A nanobody against the helical surface of Cmr5

The starting design is a nanobody (VHH) of 112 residues, modelled against Cmr5, a bacterial protein associated with type III-B CRISPR systems. It lies across helices from near the two ends of the target chain. All structures and binding effects described here come from computation, and none has been measured in an experiment.

Target sequence: MATLEQRRARFALEKIDTVKGAGDKGKYKTQLLKLPARLHSNGLGQTVAFYLSAGSEKPEARICGWIEEWLRQRIDLQGRGLLGCIVGESAGEAAEATYRAASAEARALAVWLKRFAEAFIAGEGEQT

Starting nanobody sequence: EVQLVESGGGLVQAGGSLRLSCVASGIDIADVFLAWYRQPPGNERDWVATILDDFITYADSVKGRFTVSRDNAKNTLYLQMNSLEPEDTATYYCWDWFTEIWGQGTLVTVSS

Structure prediction before any mutation:
């Protein structure tokens, strides 16, 4: 029986596997290595907004898509996109609880994404 | 207590085959997230292959030559290595991503 941690790790592994042989794998590695710190320092909303500004074909936007896909499996986003849910106008307790849950799940996923990027994406992922 | 014990290493000629085993104890291998790593002499440990549930992925350097399999009844992970080359010479380790336990390793030497 798969635990939540196993399912989270499986999801992250599958996503890393799709990019570990790509021509732009180094760009993925750079962003994935930075992702946990960005979520910690800037929060989910600012991180998502930054990544989406890079363009839909860029690694940043693809990584944001992975986070949204995972969160839709874990949290009811009520038909909105991740950004719409984050910048949601409501001041209710439910909106704050949803944001906290999404932030916690995104951070937990990012830990596995970083671990797998370090382990499975060959080459240097550092630099700016 | 969780333990991983590798075996099956030895000396083999280039082009040959070898099968490594990783026997798990203290944990059900069906519930673990296992990987094979190798450490060539004087170098850092390199990832070889990973299995989680039915998902298996390989490093590019071994894809097509190495095969991972699992026998749940024997609580054992296998690494079948074919078409061995001298650069495959290394100590091979089994690793569990959840417990972060390493085995003690088994040496594979591929001679020309």
């Amino acid at each position: 029986m798969a635990t939540l941690e196993q399912r989270r790790a499986r999801f992250a592994l599958e996503k890393i596997d799709t990019v570990k042989g790509a021509g732009d794998k180094g760009k993925y590695k750079t962003q994935l290595l930075k992702l946990p710190a960005r979520l910690h320092s800037n929060g989910l909303g600012q991180t998502v907004a930054f990544y989406l500004s890079a363009g839909s074909e860029k690694p940043e936007a693809r990584i944001c898509g992975w986070i949204e896909e995972w969160l839709r499996q874990r949290i009811d986003l009520q038909g909105r996109g991740l950004l719409g849910c984050i910048v949601g106008e409501s001041a209710g307790e439910a909106a704050e609880a949803t944001y906290r849950a999404a932030s916690a799940e995104a951070r937990a996923l990012a830990v596995w994404l970083k671990r797998f990027a370090e382990a499975f994406i060959a080459g240097e992922g550092e630099q700016t | 207590e969780v333990q991983l014990v590798e075996s099956g290493g030895g000396l083999v000629q280039a082009g040959g085959s070898l099968r490594l085993s990783c026997v798990a104890s203290g944990i059900d291998i069906a519930d673990v997230f296992l990987a094979w790593y190798r450490q060539p002499p004087g170098n850092e440990r390199d990832w070889v292959a990973t299995i989680l549930d039915d998902f298996i992925t390989y490093a590019d350097s071994v894809k097509g030559r190495f095969t991972v399999s699992r026998d749940n009844a024997k609580n054992t992970l296998y690494l079948q290595m074919n078409s061995l080359e001298p650069e495959d010479t290394a100590t091979y380790y089994c690793w569990d991503w959840f417990t972060e336990i390493w085995g003690q390793g088994t040496l594979v030497t591929v001679s020309s």

Residues are numbered sequentially along each chain, without an antibody numbering scheme. In CDR1, the binder's D31 forms a backbone hydrogen bond with target Q6, and its F33 rests against target A9, L13, W112 and F116. CDR2 gathers around target R10, with L52 and F55 touching it and D53 and D54 forming salt bridges, while binder T57 hydrogen-bonds to target D17. From CDR3, W97 and F98 cover a largely nonpolar patch around target W112, and E100 pairs with target R115. The binder's framework residue W47 meets target K20 and F120. Each variant is compared with the baseline, the best design up to that point.

The mutation E100F weakens the modelled interaction. Binder E100 forms a salt bridge with target R115, and with phenylalanine there the nanobody has no reliable predicted placement. An aromatic ring can stack against arginine, but it cannot balance the charge, which may be what this site needs.

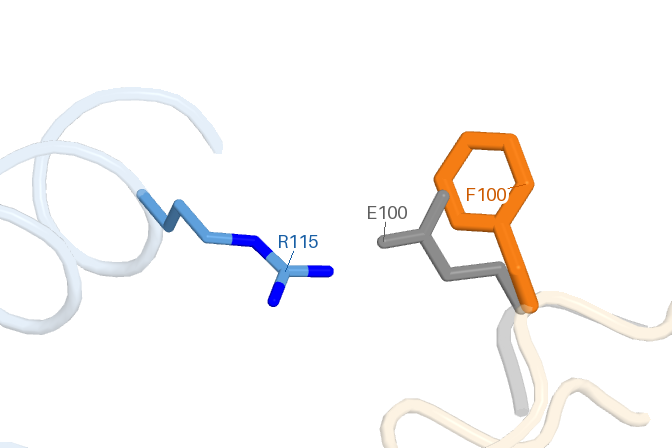
E100F, laid onto the baseline pose beside target R115, with the old side chain in gray, the new one in orange and the target's residues in blue, as in all close-ups. The close-ups each come from a single predicted structure, whose polar contacts are dashed; some don't hold up in repeat predictions, and the text doesn't count them.

With L52D, computed binding goes down. The binder's leucine lies against target A9 and R10, and the aspartate variant settles into no dependable pose. Although a negative charge near R10 looks attractive, it removes nonpolar contact and makes a third consecutive acid in CDR2, either of which could be costly.

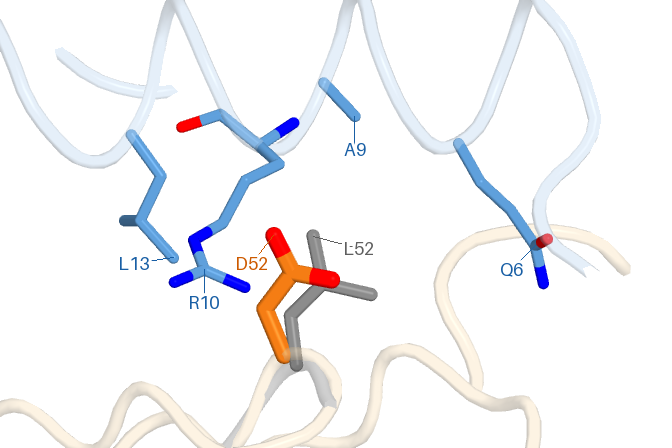
L52D, laid onto the baseline pose, with target Q6, A9, R10 and L13.

D53E strengthens the modelled interaction and joins the baseline. Binder residue 53 forms a salt bridge with target R10 both before and after the mutation. Glutamate carries the same charge on a side chain one methylene longer, so it may reach the arginine more comfortably, though the contacts themselves show no difference.

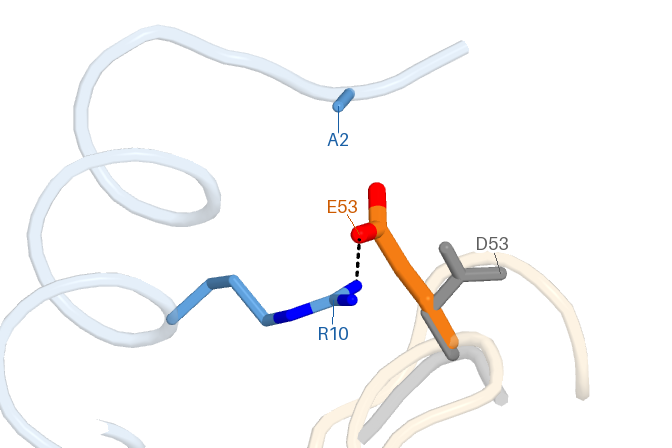
D53E with target A2 and R10.

Computed binding falls sharply with L52F. Where the binder's leucine fits against target A9 and R10, phenylalanine leaves the arrangement of the complex uncertain. The side chain is still nonpolar, so the larger, stiffer ring may be hard to accommodate in this baseline.

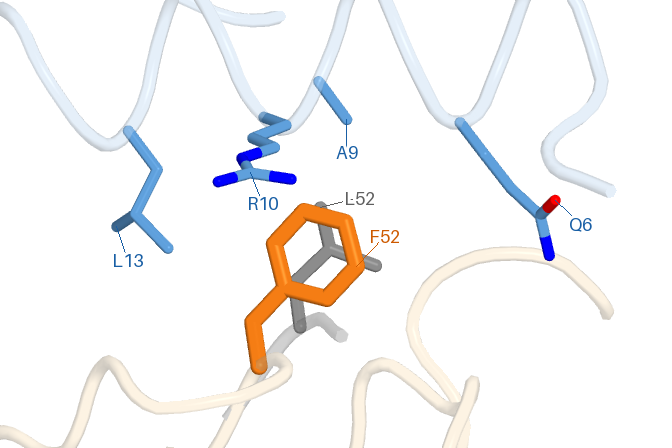
L52F with target Q6, A9, R10 and L13.

F98D makes the modelled interaction much weaker. The ring of binder F98 touches target E5, Q6, A9 and W112, bridging the two helical segments, and no convincing pose emerges without it. Aspartate offers little surface to the tryptophan and would bring a negative charge close to target E5, so both packing and electrostatics probably suffer.

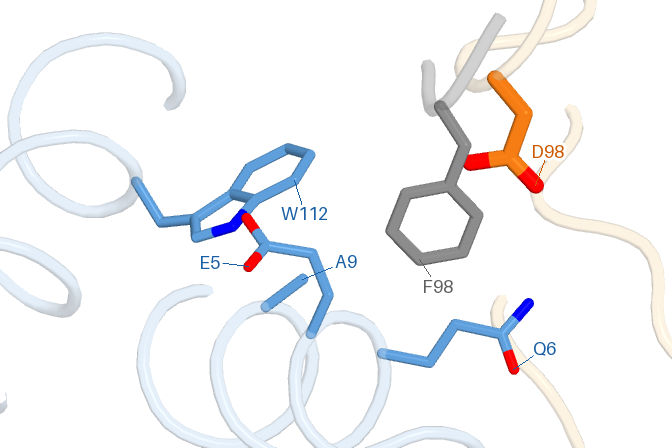
F98D with target E5, Q6, A9 and W112.

For T50R, computed binding drops steeply. In the baseline, the binder's compact T50 sits against target L13. The arginine variant cannot be placed with confidence, plausibly because a long, charged side chain has too little room beside that leucine.

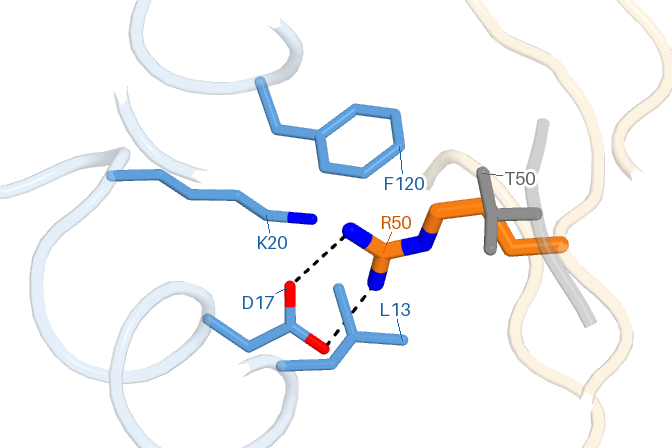
T50R with target L13, D17, K20 and F120.

L52S also brings a large fall in computed binding. The binder gives up the leucine that touches target A9 and R10, and its position becomes uncertain. Serine adds no charge and is unlikely to clash, which points to lost nonpolar contact as the likely cause.

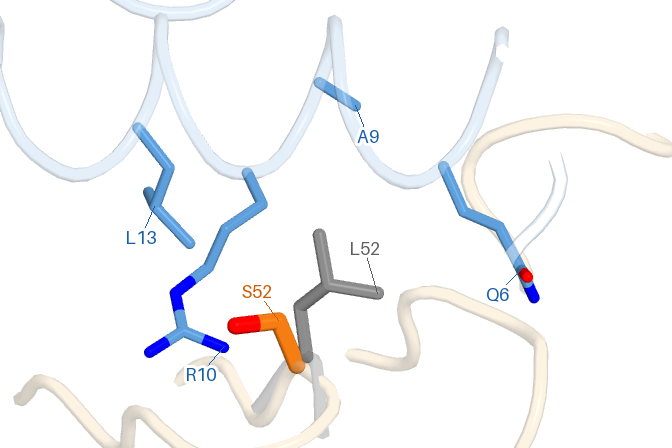
L52S, laid onto the baseline pose, with target Q6, A9, R10 and L13.

When L52D is tried on the baseline containing E53, the modelled interaction gets much weaker. Once more, the binder leucine's contact with target A9 and R10 gives way to an unresolved pose. Together with the serine result, this suggests that a short polar side chain is a poor match here, charged or not.

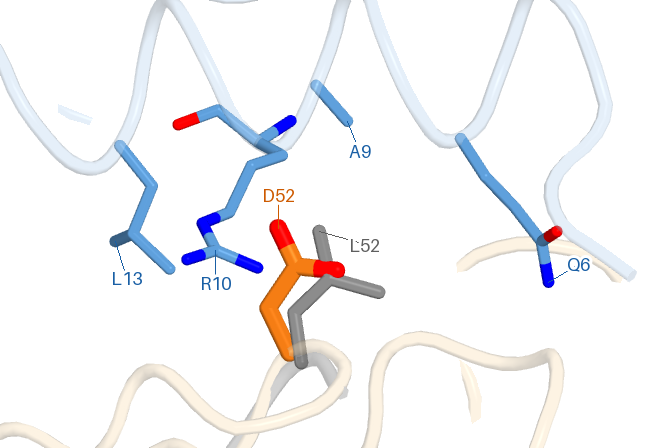
L52D in the E53 background, laid onto the baseline pose, with target Q6, A9, R10 and L13.

V32S raises computed binding by a large margin and is carried forward with D53E. The binder's V32 only grazes target Q6, and serine makes no consistent contact with the target. Elsewhere, binder F98 loses touch with target A9. These contacts do not explain the gain. A smaller, polar residue might let CDR1 settle differently, but that is conjecture.

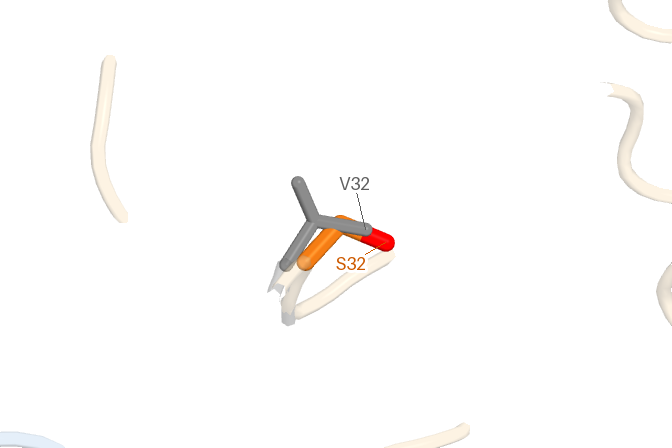
V32S, with no target residue close enough to be drawn.

On the baseline that now contains S32, L52F makes the modelled interaction stronger, and it is kept. The binder's leucine touches target A9 and R10, whereas phenylalanine lies against Q6 and R10, where a flat ring can cover the long polar side chains. Its neighbors adjust as well. Binder F33 gains target R10 and loses W112, binder F55 loses R10, and binder F98 regains A9. The same mutation lowered computed binding sharply when the binder had V32, and residue 32 is the only sequence difference between the two cases. Serine there may leave the loops room to arrange themselves around the ring.

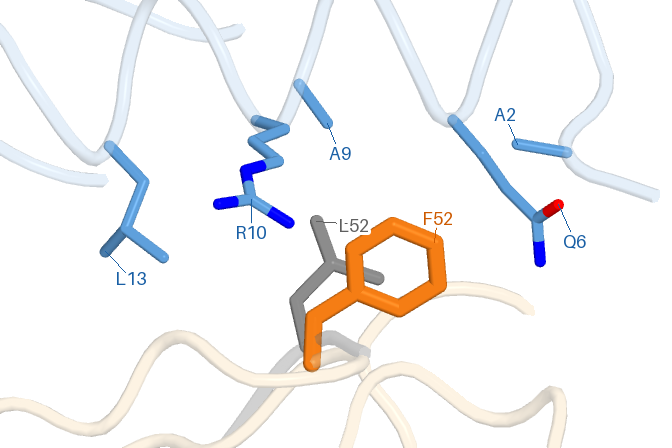
L52F in the S32 background, with target A2, Q6, A9, R10 and L13.

W97M sends computed binding far down. Binder W97 spreads over target W112, R115, F116, A119 and F120 and also forms a backbone hydrogen bond with R115. With methionine, no trustworthy pose is found. Being hydrophobic is apparently not enough, as a slender, flexible chain cannot cover this patch the way a broad indole does.

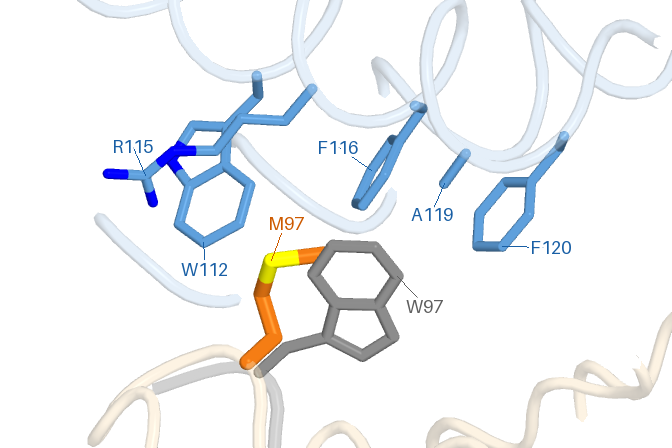
W97M with target W112, R115, F116, A119 and F120.

The modelled interaction is much weaker with F55Y. Binder F55 lies along target L13, E14 and D17, and adding a single hydroxyl leaves the binding arrangement in doubt. The hydroxyl may crowd the helix or lose water without finding a partner, but the contacts do not settle the reason.

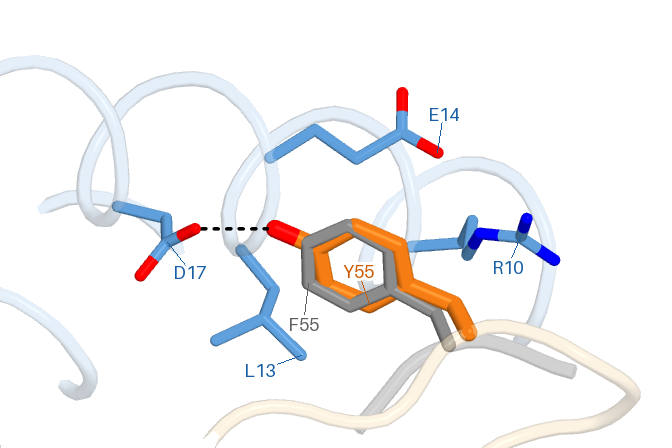
F55Y with target R10, L13, E14 and D17.

With D54H, computed binding declines steeply. Binder D54 shares target R10 with its neighbor E53, and the histidine variant has no well-defined placement. Histidine is bulkier and mostly neutral, so it cannot supply the same salt bridge. The remaining glutamate does not seem to compensate.

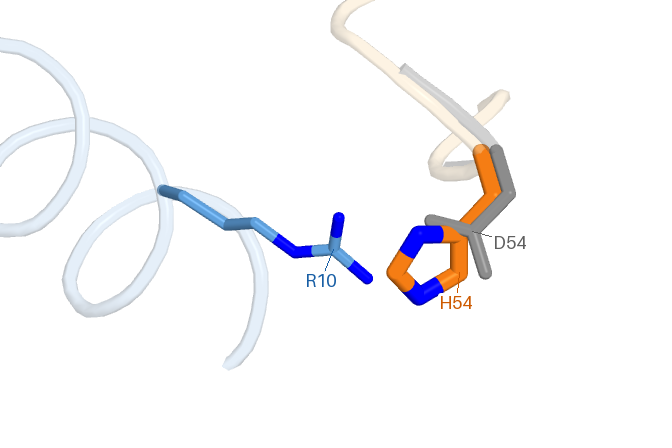
D54H, laid onto the baseline pose, with target R10.

E100D weakens the modelled interaction greatly. It keeps the charge with which binder E100 engages target R115, yet no reliable pose results. The shorter aspartate may fail to reach the arginine. Taken with E100F, this suggests that the position needs both negative charge and sufficient length.

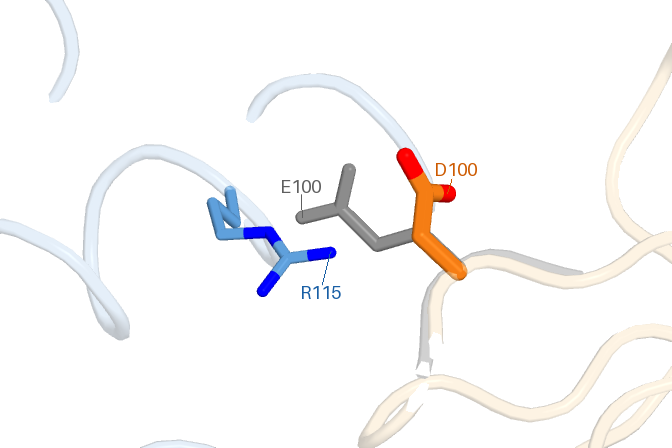
E100D, laid onto the baseline pose, with target R115.

Computed binding goes down markedly with D31G. Binder D31 is linked to target Q6 by a backbone hydrogen bond, and the glycine variant is not confidently positioned. Glycine still has backbone groups to offer, so the contact alone does not account for the loss. Its extra flexibility may unsettle CDR1.

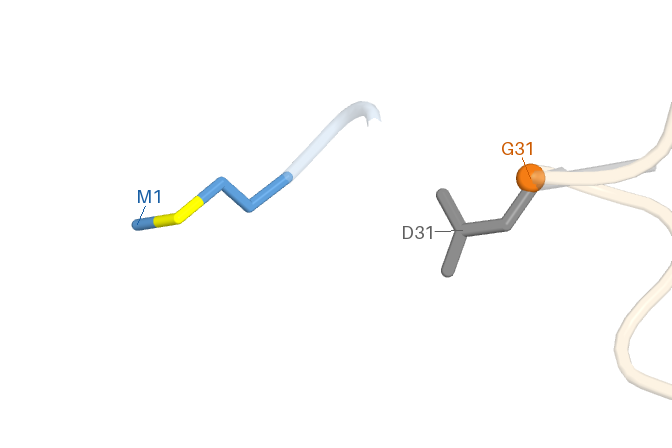
D31G, laid onto the baseline pose, with target M1.

F55Q produces a much weaker modelled interaction. Replacing the binder's ring beside target L13, E14 and D17 again leaves the pose unresolved. Glutamine could in principle hydrogen-bond to the acids, but it offers less nonpolar surface to L13. Since tyrosine also fares badly, the site seems to prefer a ring with no polar group.

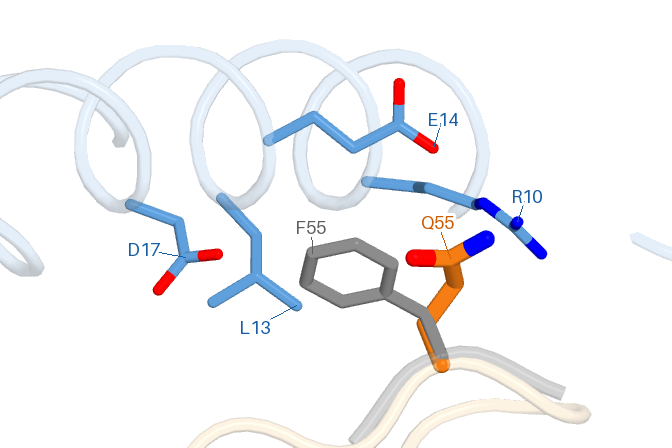
F55Q, laid onto the baseline pose, with target R10, L13, E14 and D17.

T57S lowers computed binding substantially. Binder T57 hydrogen-bonds to target D17, and although serine retains a hydroxyl, the variant yields no dependable pose. Threonine's methyl group may hold that hydroxyl in position or fill space near target L13, which it touches in the starting design.

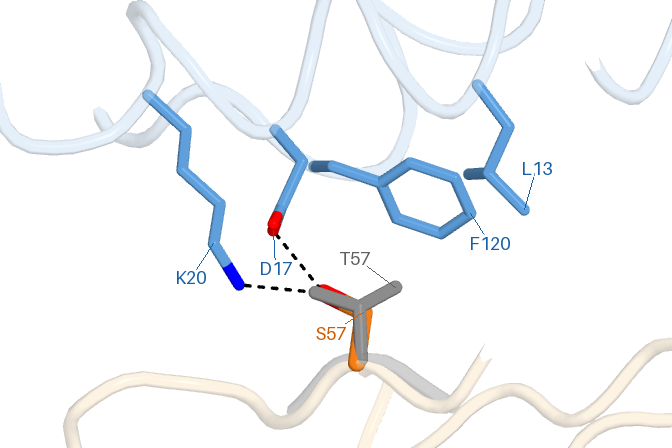
T57S with target L13, D17, K20 and F120.

The best design overall is V32S + L52F + D53E. Its computed binding is far stronger than that of the starting nanobody, although the predicted interface is only moderately certain.

Final nanobody sequence: EVQLVESGGGLVQAGGSLRLSCVASGIDIADSFLAWYRQPPGNERDWVATIFEDFITYADSVKGRFTVSRDNAKNTLYLQMNSLEPEDTATYYCWDWFTEIWGQGTLVTVSS

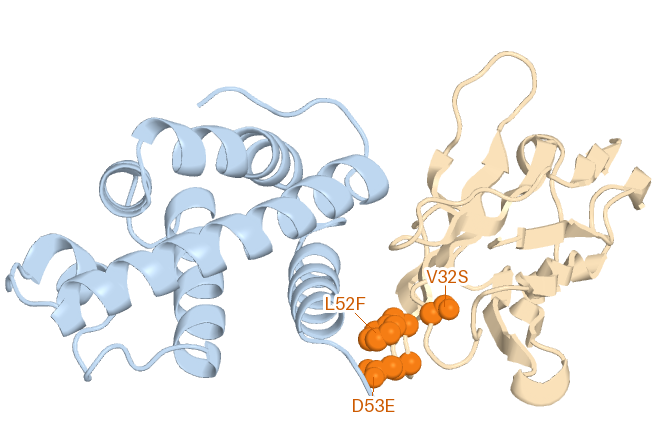
The whole final complex, with the target in pale blue, the binder in pale orange and the side chains that differ from the start as orange spheres.

On this target, the predictions favor aromatic cover for the helices and well-placed acids for the arginines. Binder W97 supplies a broad ring for the patch from target W112 to F120, F98 links W112 to the helix bearing A9, and F55 offers a plain phenyl ring to L13, E14 and D17. Target R10 is best served by binder E53 and D54, and target R115 by the full length of binder E100. Threonine suits binder positions 50 and 57, beside target L13 and D17 respectively, and aspartate is preferred to glycine at binder position 31. The binder's F33, W47 and Y58 also contribute contacts, and its D60 pairs with target K20 in the final model, but none of these is tested by mutation.

The predictions favor serine over valine at binder position 32, and phenylalanine at 52 only in its company. They argue against short polar residues at 52, arginine at 50, replacing the rings at 55, 97 and 98, and giving up the charge at 54 or 100. Even conservative changes such as F55Y, E100D and T57S carry a large predicted cost, so this surface appears to ask for a particular shape and reach as well as the matching chemistry.